User: I want to learn what makes a binder better against one target, a RidA family protein from Bacteroidota. Its sequence is: MESIYFNFNILYISGAVTNDITAKGITSVYNALKASLSSYGATFEHVVKENLYTTDIETMKKYNYVRKGFYKGDFPAATWVQIERLYMPKAKLEVELIAHLPK
The binder is a 76-residue minibinder, and the starting parent is: SNELEVHSGGKTRIVKLSASDRKALLKYILGPGLDKDKIKVLIQRIMKEEGYKITISSVSVKNNRLTVKLKMKKLN

Co-folded model of the target and the binder:
């Protein structure tokens, strides 16, 4: 009887937030996520799940090309949800990530 | 890590995962739910590329470790 093992570490990246769903605001969110990933030695290549919460999903769809640039065509499993409000009243977008942390 | 540890006959062999295979495997492990069928298909393909036919008897995850129990036969 044989066995195969795969060991993994999971990194939960705290949500990055903006009040501003424009190219600039979305860039600021993904730059913050990039910095968080980098502090653990990870890149967007290591992301396996994205949760995206927004008060305006149609505007987020319009500016999705900004987000696509960070993933370079290699997208994680992603859930996008329009919500009535985030915890902070003026927040319009929050993105959190799950990544596989290299040892 | 980015590798499979293959234990057979008291010996351990390391099989490296491509970035895409690692990402797919983690997707199937993390969910929603543990997707055992897709894990089986992926592991079977990877092992076939390594020259082995495998018959998987179980797939489980505990303590951030995927364990696949199997029987393994070297392809000619």
């Amino acid at each position: 009887m044989e066995s195969i093992y795969f060991n993994f570490n999971i990194l939960y990246i705290s949500g990055a937030v903006t009040n501003d769903i424009t190219a600039k605001g979305i860039t600021s969110v993904y730059n913050a996520l990039k910095a968080s990933l980098s502090s653990y030695g990870a890149t967007f290549e290591h992301v396996v799940k994205e949760n995206l919460y927004t008060t305006d999903i149609e505007t987020m769809k319009k500016y999705n090309y900004v987000r696509k640039g960070f993933y370079k065509g290699d997208f994680p499993a992603a859930t996008w949800v329009q919500i009535e409000r985030l915890y902070m009243p003026k927040a319009k977008l929050e993105v959190e990530l799950i990544a596989h942390l290299p040892k | 890590s980015n590798e499979l540890e293959v234990h057979s006959g008291g010996k351990t062999r390391i099989v490296k995962l491509s970035a895409s295979d690692r990402k797919a495997l983690l997707k199937y492990i993390l969910g929603p739910g543990l997707d055992k069928d897709k894990i089986k298909v992926l592991i079977q393909r990877i092992m076939k590329e390594e020259g082995y036919k495998i018959t998987i008897s179980s797939v489980s995850v505990k303590n951030n470790r995927l364990t696949v129990k199997l029987k393994m036969k070297k392809l000619n």
Where does the binder sit?

Model: Mostly along the target's strand from Glu2 to Ile10. Two binder strands pair with it through their backbones: Glu5 and His7 from strand 1, Leu66, Val68 and Leu70 from strand 4. Binder helix 1 covers a greasy patch made of the target's Phe6, Phe8, Ile10 and Val48, with His100 beside it. At one edge, binder Lys23 forms a salt bridge with the target's Asp74. Everything here is computed, not measured: the complexes are modelled, and each mutant's effect on binding is judged from how its modelled interface scores.

User: Start with a triple mutant: tyrosine 28 to phenylalanine and leucine 30 to phenylalanine in helix 1, and leucine 70 to histidine in strand 4. What is the expected binding outcome relative to the parent?

Model: Likely much improved, so this mutant becomes the parent. Leu30 touches the target's Ile10 and Val48; Phe30 reaches Phe8, Ile10 and Ile98. Residue 70 keeps its backbone pairing with the target's Glu2 and its contacts with Ser3 and Ile4, while residue 28 has no steady contact either way. Binder Lys27 also gains contacts with Val48 and Pro76 and a hydrogen bond to Phe75's backbone. A larger aromatic ring at 30 probably suits the greasy patch, but the three substitutions aren't separated.

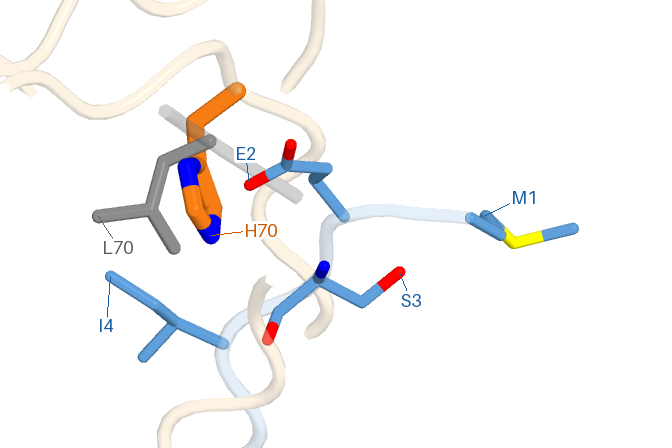
Leucine 70 to histidine, with the old side chain in gray, the new one in orange and the target's Met1, Glu2, Ser3 and Ile4 in blue. Here and below, any dashes link polar atoms that lie close in one sampled model; some don't hold up in repeat predictions, and the text doesn't count them.

User: Next, lysine 23 to glutamate in helix 1, valine 61 to proline in strand 3, and histidine 70 to methionine. Is the interaction with the target likely to be reinforced?

Model: No, likely badly undermined; the parent stays. Lys23 has a salt bridge with the target's Asp74 and hydrogen bonds to the backbones of Glu45 and Val47. Glu23 holds none of these, plausibly because its negative charge is repelled by Asp74. Pro61 loses Val61's contact with the target's Phe8, while Met70 keeps the contacts of His70. Blame can't be divided among the three.

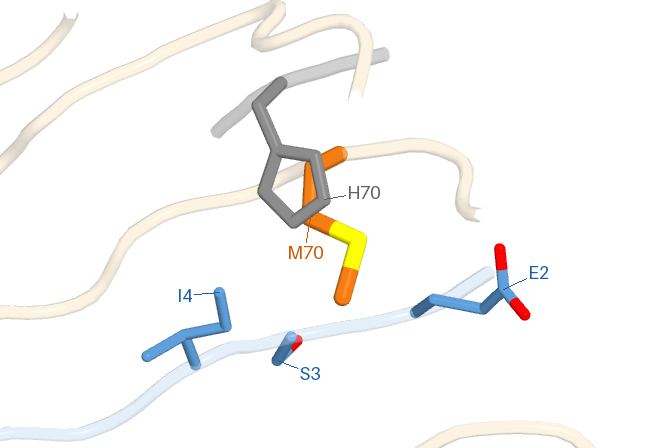
Histidine 70 to methionine, beside the target's Glu2, Ser3 and Ile4.

User: Is the alanine 24 to leucine mutant, in helix 1, worth pursuing for binding?

Model: No, it is predicted to bind far worse, and the parent stays. Neither side chain touches the target steadily. A few neighbours loosen: Arg22 leaves the target's His100, Lys27 leaves Val48, and Lys23 drops its hydrogen bond to Glu45's backbone. Leucine's extra bulk may disturb how the helix sits, but these contacts don't fully explain so large a drop.

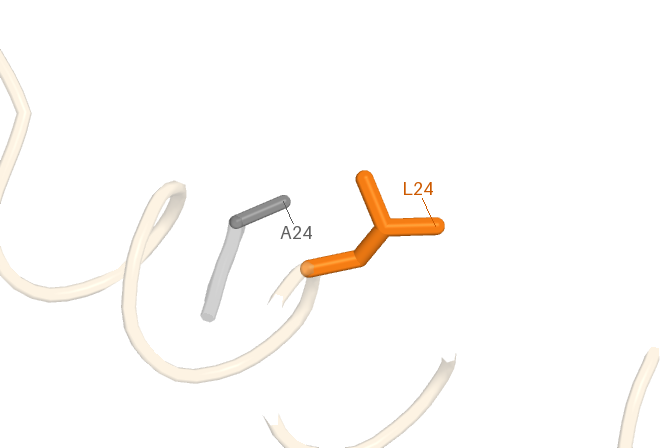
Alanine 24 to leucine, at a position with no target residue close enough to be drawn.

User: What is the expected outcome of glutamate 5 to aspartate in strand 1, leucine 26 to phenylalanine in helix 1, and arginine 65 to alanine in strand 4?

Model: Likely much impaired relative to the parent, which stays. In the parent, Glu5 pairs with the target's Tyr5, Leu26 lies against Phe6, Phe8, Val48 and His100, and Arg65 touches Tyr5 and hydrogen-bonds to Asn7. For the mutant, the model settles on no dependable placement, so there are no new contacts to interpret and no way to single out one substitution.

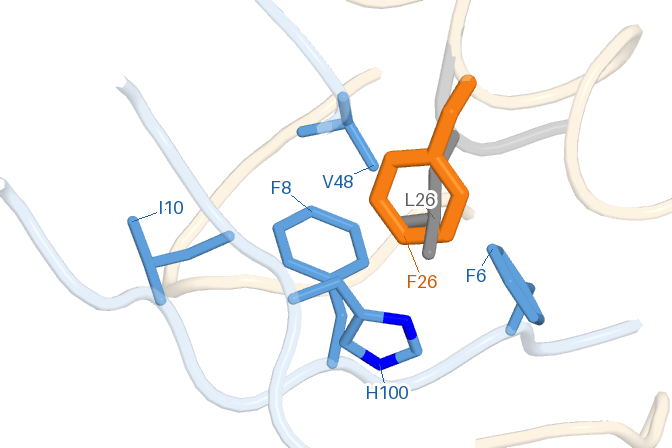
Leucine 26 to phenylalanine, near the target's Phe6, Phe8, Ile10, Val48 and His100.

User: Is binding likely to be reinforced by valine 68 to proline in strand 4?

Model: No, likely badly undermined; the parent is unchanged. Val68 pairs backbone to backbone with the target's Ile4, and the mutant has no reliable modelled placement. Proline generally fits poorly into a strand's hydrogen-bonding pattern, which is the probable reason.

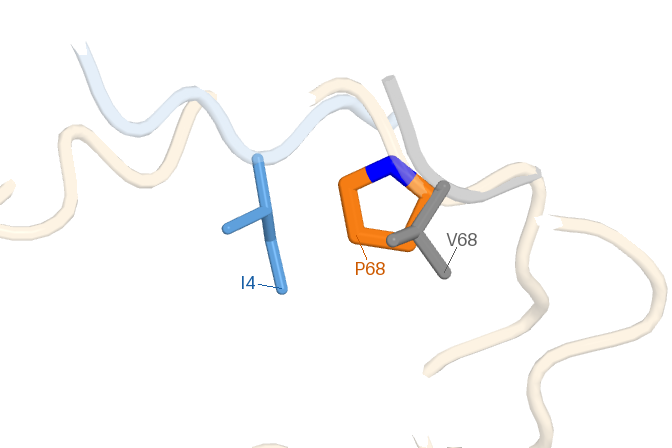
Valine 68 to proline, beside the target's Ile4.

User: Is arginine 22 to threonine, in helix 1, worth pursuing?

Model: Yes, it is predicted to bind better, and it becomes the new parent. Arg22 lies against the target's His100; Thr22 only grazes His100 and Phe6. Nearby, Lys23 gains a hydrogen bond to Asp74's backbone. Perhaps a small, uncharged side chain is easier to accommodate beside these aromatic residues. This substitution is tested alone, so the predicted gain belongs to it.

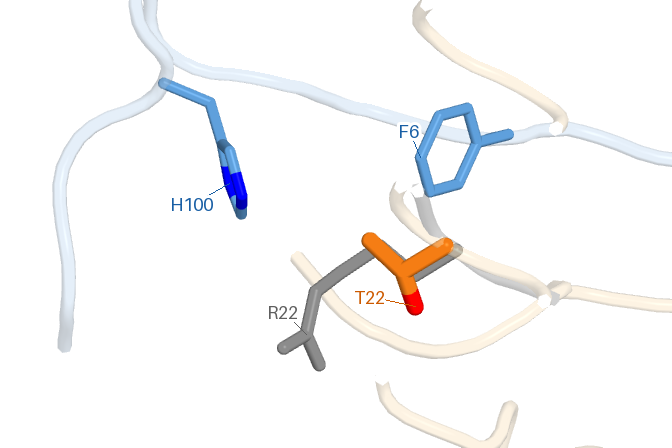
Arginine 22 to threonine, near the target's Phe6 and His100.

User: Report the expected outcome of lysine 27 to valine, also in helix 1.

Model: Likely much impaired relative to the parent, which stays. Lys27 touches the target's Val48, Pro76 and Ala77 and hydrogen-bonds to Phe75's backbone. Val27 keeps only Pro76 and Ala77. Valine's side chain can't form a hydrogen bond, and that loss probably matters here.

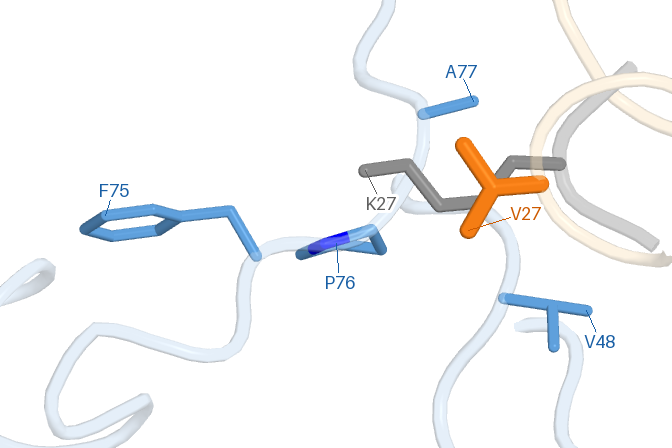
Lysine 27 to valine, near the target's Val48, Phe75, Pro76 and Ala77.

User: Would isoleucine 29 to methionine, phenylalanine 30 to tryptophan and histidine 70 to asparagine together reinforce the interaction?

Model: No, they likely undermine it badly, and the parent stays. Trp30 touches only the target's Val48, giving up Phe8, Ile10 and Ile98. Met29 keeps Phe6 and Phe8. Asn70 keeps its pairing with Glu2 and adds a hydrogen bond to Glu2's backbone, but leaves Ser3 and Ile4. Lys23 also loses its hydrogen bonds to the backbones of Glu45, Val47 and Asp74. Tryptophan may be too large for the space phenylalanine fills, though the triple mutant can't prove it.

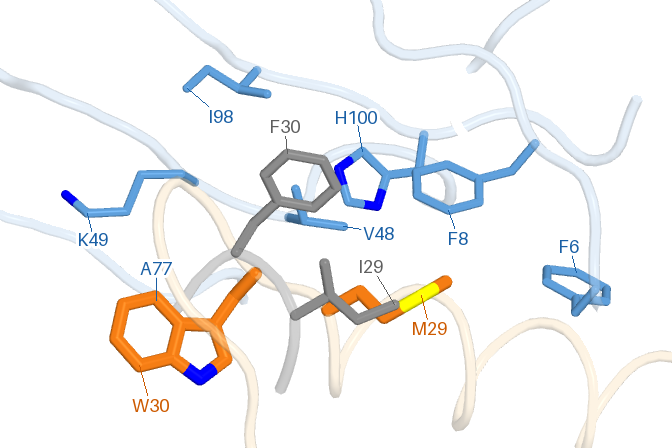
Isoleucine 29 to methionine and phenylalanine 30 to tryptophan, near the target's Phe6, Phe8, Val48 and Ile98.

User: Is serine 1 to glutamate, in the loop at the binder's start, worth pursuing?

Model: Not for binding; it is predicted to be about unchanged, and the parent stays. Ser1 only brushes the target's Phe6 and Asn7. Glu1 brushes those plus Phe8 and Lys103. Its charge is opposite to that of Lys103, but such slight contact probably counts for little.

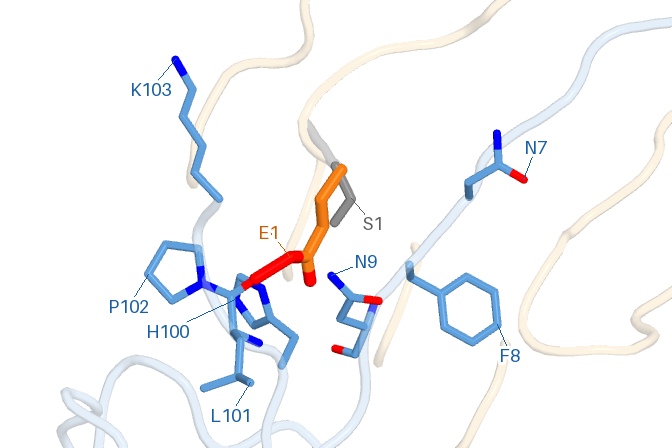
Serine 1 to glutamate, near the target's Asn7, Phe8 and Lys103.

User: What about serine 8 to glycine in strand 1, with leucine 17 to phenylalanine and asparagine 64 to leucine in loops?

Model: Likely much impaired relative to the parent, which stays. Ser8's hydrogen bond to the target's Glu2 disappears, as expected when glycine has no side chain to offer. Phe17 still touches Phe6, and Leu64 keeps its backbone pairing with Phe8 while adding contact with Ile10. Elsewhere, Lys23 loses its hydrogen bonds to the backbones of Glu45 and Val47, and Leu26 leaves Val48. The substitutions can't be ranked by blame.

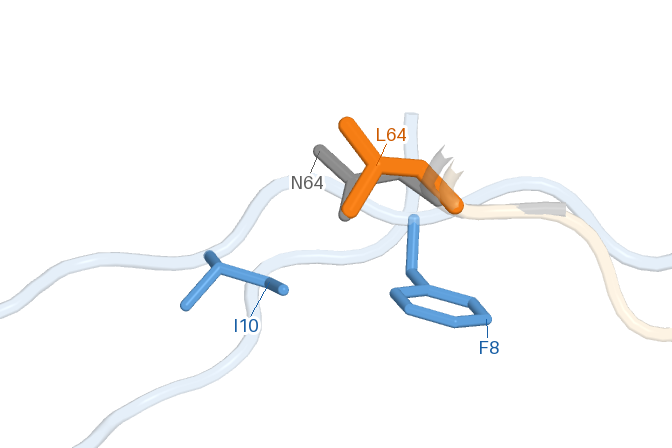
Asparagine 64 to leucine, near the target's Phe8 and Ile10.

User: Is the interaction likely to be reinforced by glutamate 5 to tryptophan, lysine 27 to arginine and phenylalanine 30 to lysine?

Model: No, likely badly undermined; the parent stays. Lys30 has no steady contact where Phe30 touches the target's Phe8, Ile10 and Ile98, and a charged side chain is probably a poor match for that greasy patch. Arg27 gains a salt bridge with Asp74 and hydrogen bonds to the backbones of Asp74 and Phe75, but leaves Val48, Pro76 and Ala77. Trp5 keeps its backbone pairing with Tyr5. Lys23 loses its backbone-directed hydrogen bonds. The shares of each change remain unknown.

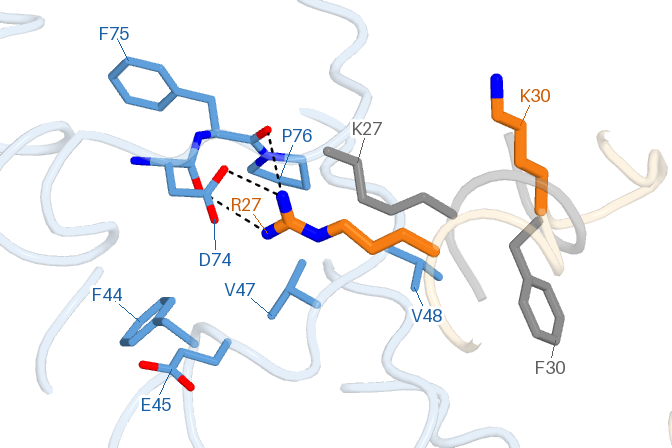
Lysine 27 to arginine and phenylalanine 30 to lysine, near the target's Val48, Asp74, Phe75 and Pro76.

User: Is serine 1 to phenylalanine worth pursuing?

Model: No, it is predicted to bind worse, and the parent stays. Phe1 swaps the light touches on the target's Phe6 and Asn7 for contact with Lys103. A greasy ring gains little from a charged neighbour and may stay largely exposed to water, though the contacts alone don't settle the cause.

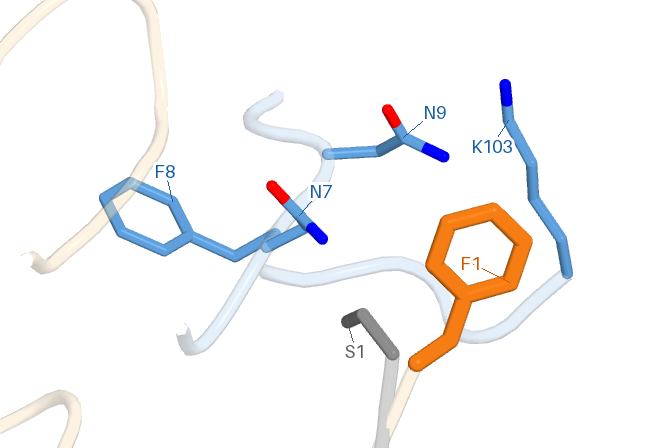
Serine 1 to phenylalanine, near the target's Asn7, Phe8 and Lys103.

User: Report the expected outcome of leucine 26 to methionine, phenylalanine 30 to leucine and valine 68 to phenylalanine.

Model: Likely much impaired; the parent stays. Met26 keeps all of Leu26's contacts, and Phe68 keeps the backbone pairing with the target's Ile4 while also lying against it. Leu30, however, touches only Val48, losing Phe8, Ile10 and Ile98. Leucine's smaller side chain probably fills that patch less well, but the other two substitutions may contribute.

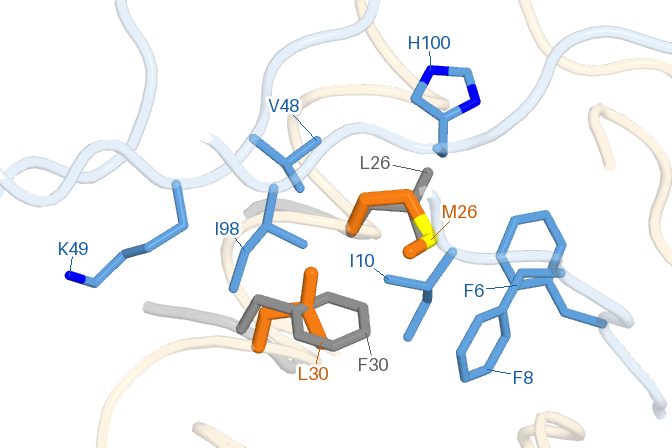
Leucine 26 to methionine and phenylalanine 30 to leucine, near the target's Phe6, Phe8, Ile10, Val48 and Ile98.

User: Would glutamate 5 to isoleucine reinforce the interaction?

Model: No, it is likely left about as it is, and the parent stays. Ile5 keeps the backbone pairing with the target's Tyr5 but loses the side-chain contact with it. The pairing probably matters more here than the side chain's charge.

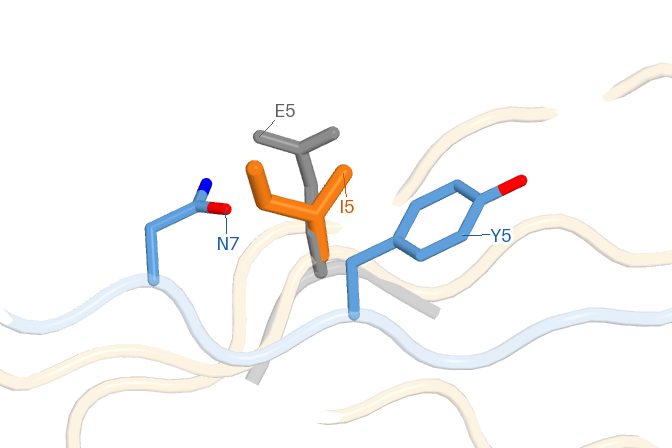
Glutamate 5 to isoleucine, near the target's Tyr5 and Asn7.

User: Is the mutant with histidine 7 to lysine in strand 1, valine 61 to leucine and asparagine 64 to isoleucine worth pursuing?

Model: No, it is predicted to bind far worse; the parent stays. Ile64 touches the target's Phe6 and Phe8 but loses the backbone pairing with Phe8. Leu61 loses its contact with Phe8. Lys7 still pairs with Ser3 but leaves Tyr5, perhaps because it lacks histidine's aromatic ring. New hydrogen bonds from binder Asn2 and Glu3 evidently don't compensate, and no single substitution can be blamed.

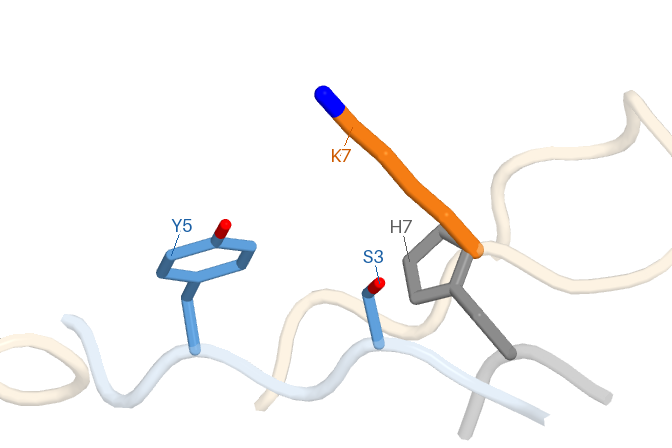
Histidine 7 to lysine, near the target's Ser3 and Tyr5.

User: What is expected of isoleucine 29 to valine, phenylalanine 30 to leucine and asparagine 64 to leucine?

Model: Likely much impaired relative to the parent, which stays. Val29 keeps the target's Phe8 but loses Phe6. Leu30 touches Ile10 and Val48 but loses Phe8 and Ile98. Leu64 keeps everything Asn64 has. Two smaller side chains on the helix probably leave the greasy patch less well covered, though the combination hides each one's share.

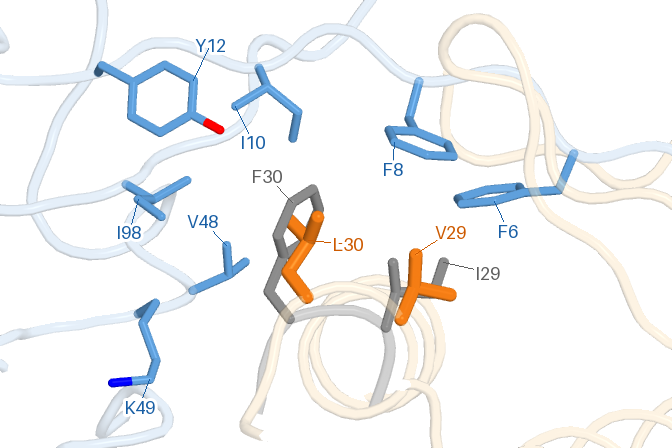
Isoleucine 29 to valine and phenylalanine 30 to leucine, near the target's Phe6, Phe8, Ile10, Val48 and Ile98.

User: Is binding likely to be reinforced by serine 1 to alanine, leucine 26 to isoleucine, and isoleucine 43 to leucine in helix 2?

Model: No, likely badly undermined; the parent stays. Ile26 keeps the target's Phe6 and His100 and gains Pro102, but loses Phe8 and Val48. Its different branching may fit less well. Ala1 gains a backbone pairing with Lys103, Leu43 loses a faint touch on Ile4, and Lys23 loses its hydrogen bonds to the backbones of Glu45, Val47 and Asp74. The cause can't be pinned to one substitution.

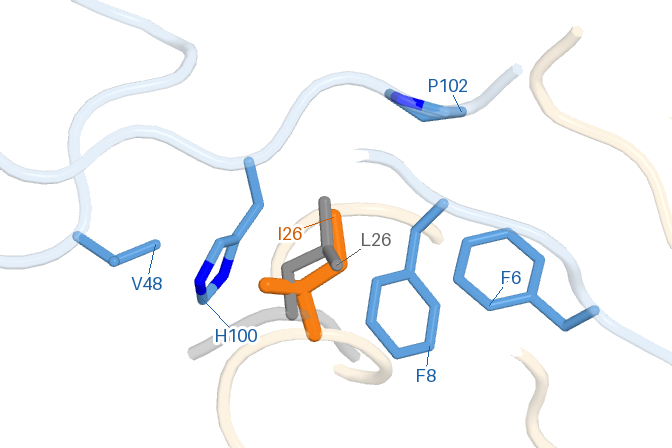
Leucine 26 to isoleucine, near the target's Phe6, Phe8, Val48, His100 and Pro102.

User: Is it worth pursuing leucine 4 to phenylalanine in strand 1, glycine 9 to leucine in the loop after it, and threonine 22 to isoleucine?

Model: No, the mutant is predicted to bind far worse, and the parent stays. Phe4 keeps the target's Phe6 but loses Ile4. Leu9 loses Gly9's backbone hydrogen bond to Glu2, possibly because its bulk is harder to fit there. Ile22 still just grazes His100. Lys27 also leaves Val48, and Ile29 leaves Phe6. Again, the effects are entangled.

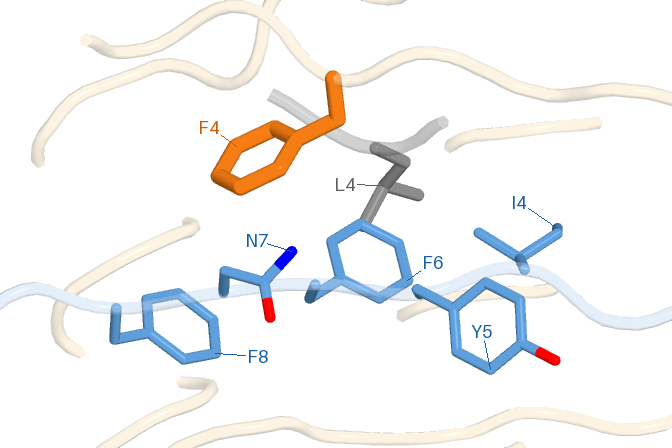
Leucine 4 to phenylalanine, near the target's Ile4, Tyr5, Phe6 and Phe8.

User: Report the expected outcome of glutamate 5 to arginine, lysine 27 to glutamate and leucine 66 to aspartate in strand 4.

Model: Likely much impaired; the parent stays. The model gives no trustworthy placement, so only the parent's contacts can guide us. Leu66 pairs with the target's Phe6 and lies against it, where aspartate's charge is probably unwelcome. Lys27's hydrogen bond to Phe75's backbone is also at stake, and the substitutions aren't separated.

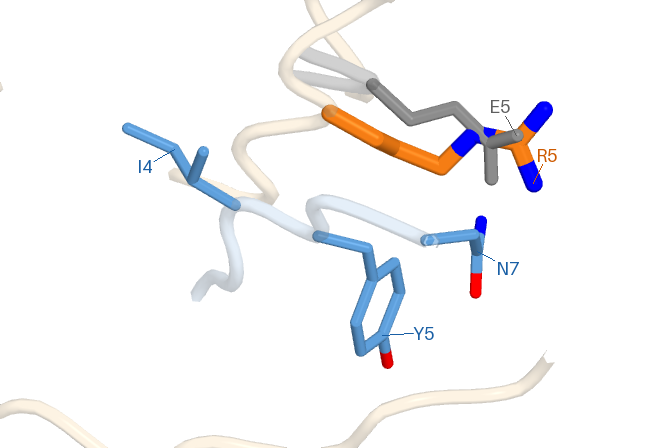
Glutamate 5 to arginine, laid onto the earlier design's pose near the target's Ile4, Tyr5 and Asn7.

User: So which design stands as the best?

Model: The parent set by arginine 22 to threonine. It also carries phenylalanine at 28 and 30 and histidine at 70, and is predicted to bind far better than the start. Its sequence is: SNELEVHSGGKTRIVKLSASDTKALLKFIFGPGLDKDKIKVLIQRIMKEEGYKITISSVSVKNNRLTVKHKMKKLN

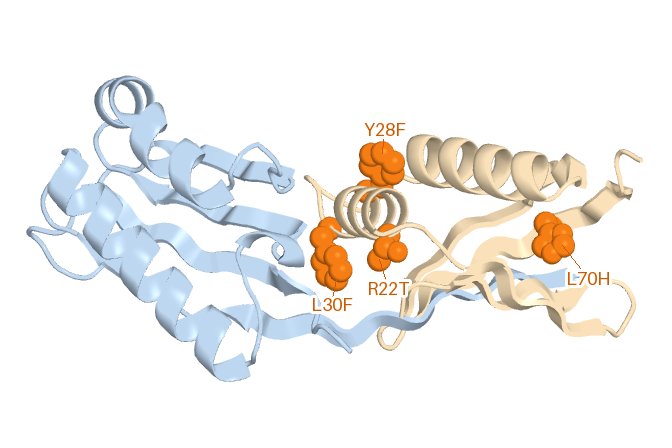
The whole final complex, with the target in pale blue, the binder in pale orange and the side chains that differ from the start as orange spheres.

User: What does this target want from a binder?

Model: First, the predictions favor two strands that stay paired with the target's edge from Glu2 to Phe8. Avoid proline at 68, which fails on its own. At 5 the side chain has some freedom, since isoleucine alone changes little.

Second, they favor a greasy helix face: leucine at 26, isoleucine at 29 and phenylalanine at 30, against the target's Phe6, Phe8, Ile10 and Ile98. Leucine, tryptophan and lysine at 30 all appear in failing mutants, but always with other changes, so that preference is likely rather than proven.

Third, keep lysine at 27, where valine alone is strongly unfavorable. Lysine at 23 also looks valuable beside Asp74, though its replacement by glutamate is tested only in company.

Finally, mind the size of side chains around the helix. Position 24 favors small alanine over leucine, and 22 favors threonine over arginine. At position 1, glutamate gains nothing and phenylalanine costs binding, so serine can stay. Whether any of these designs really binds is still unknown.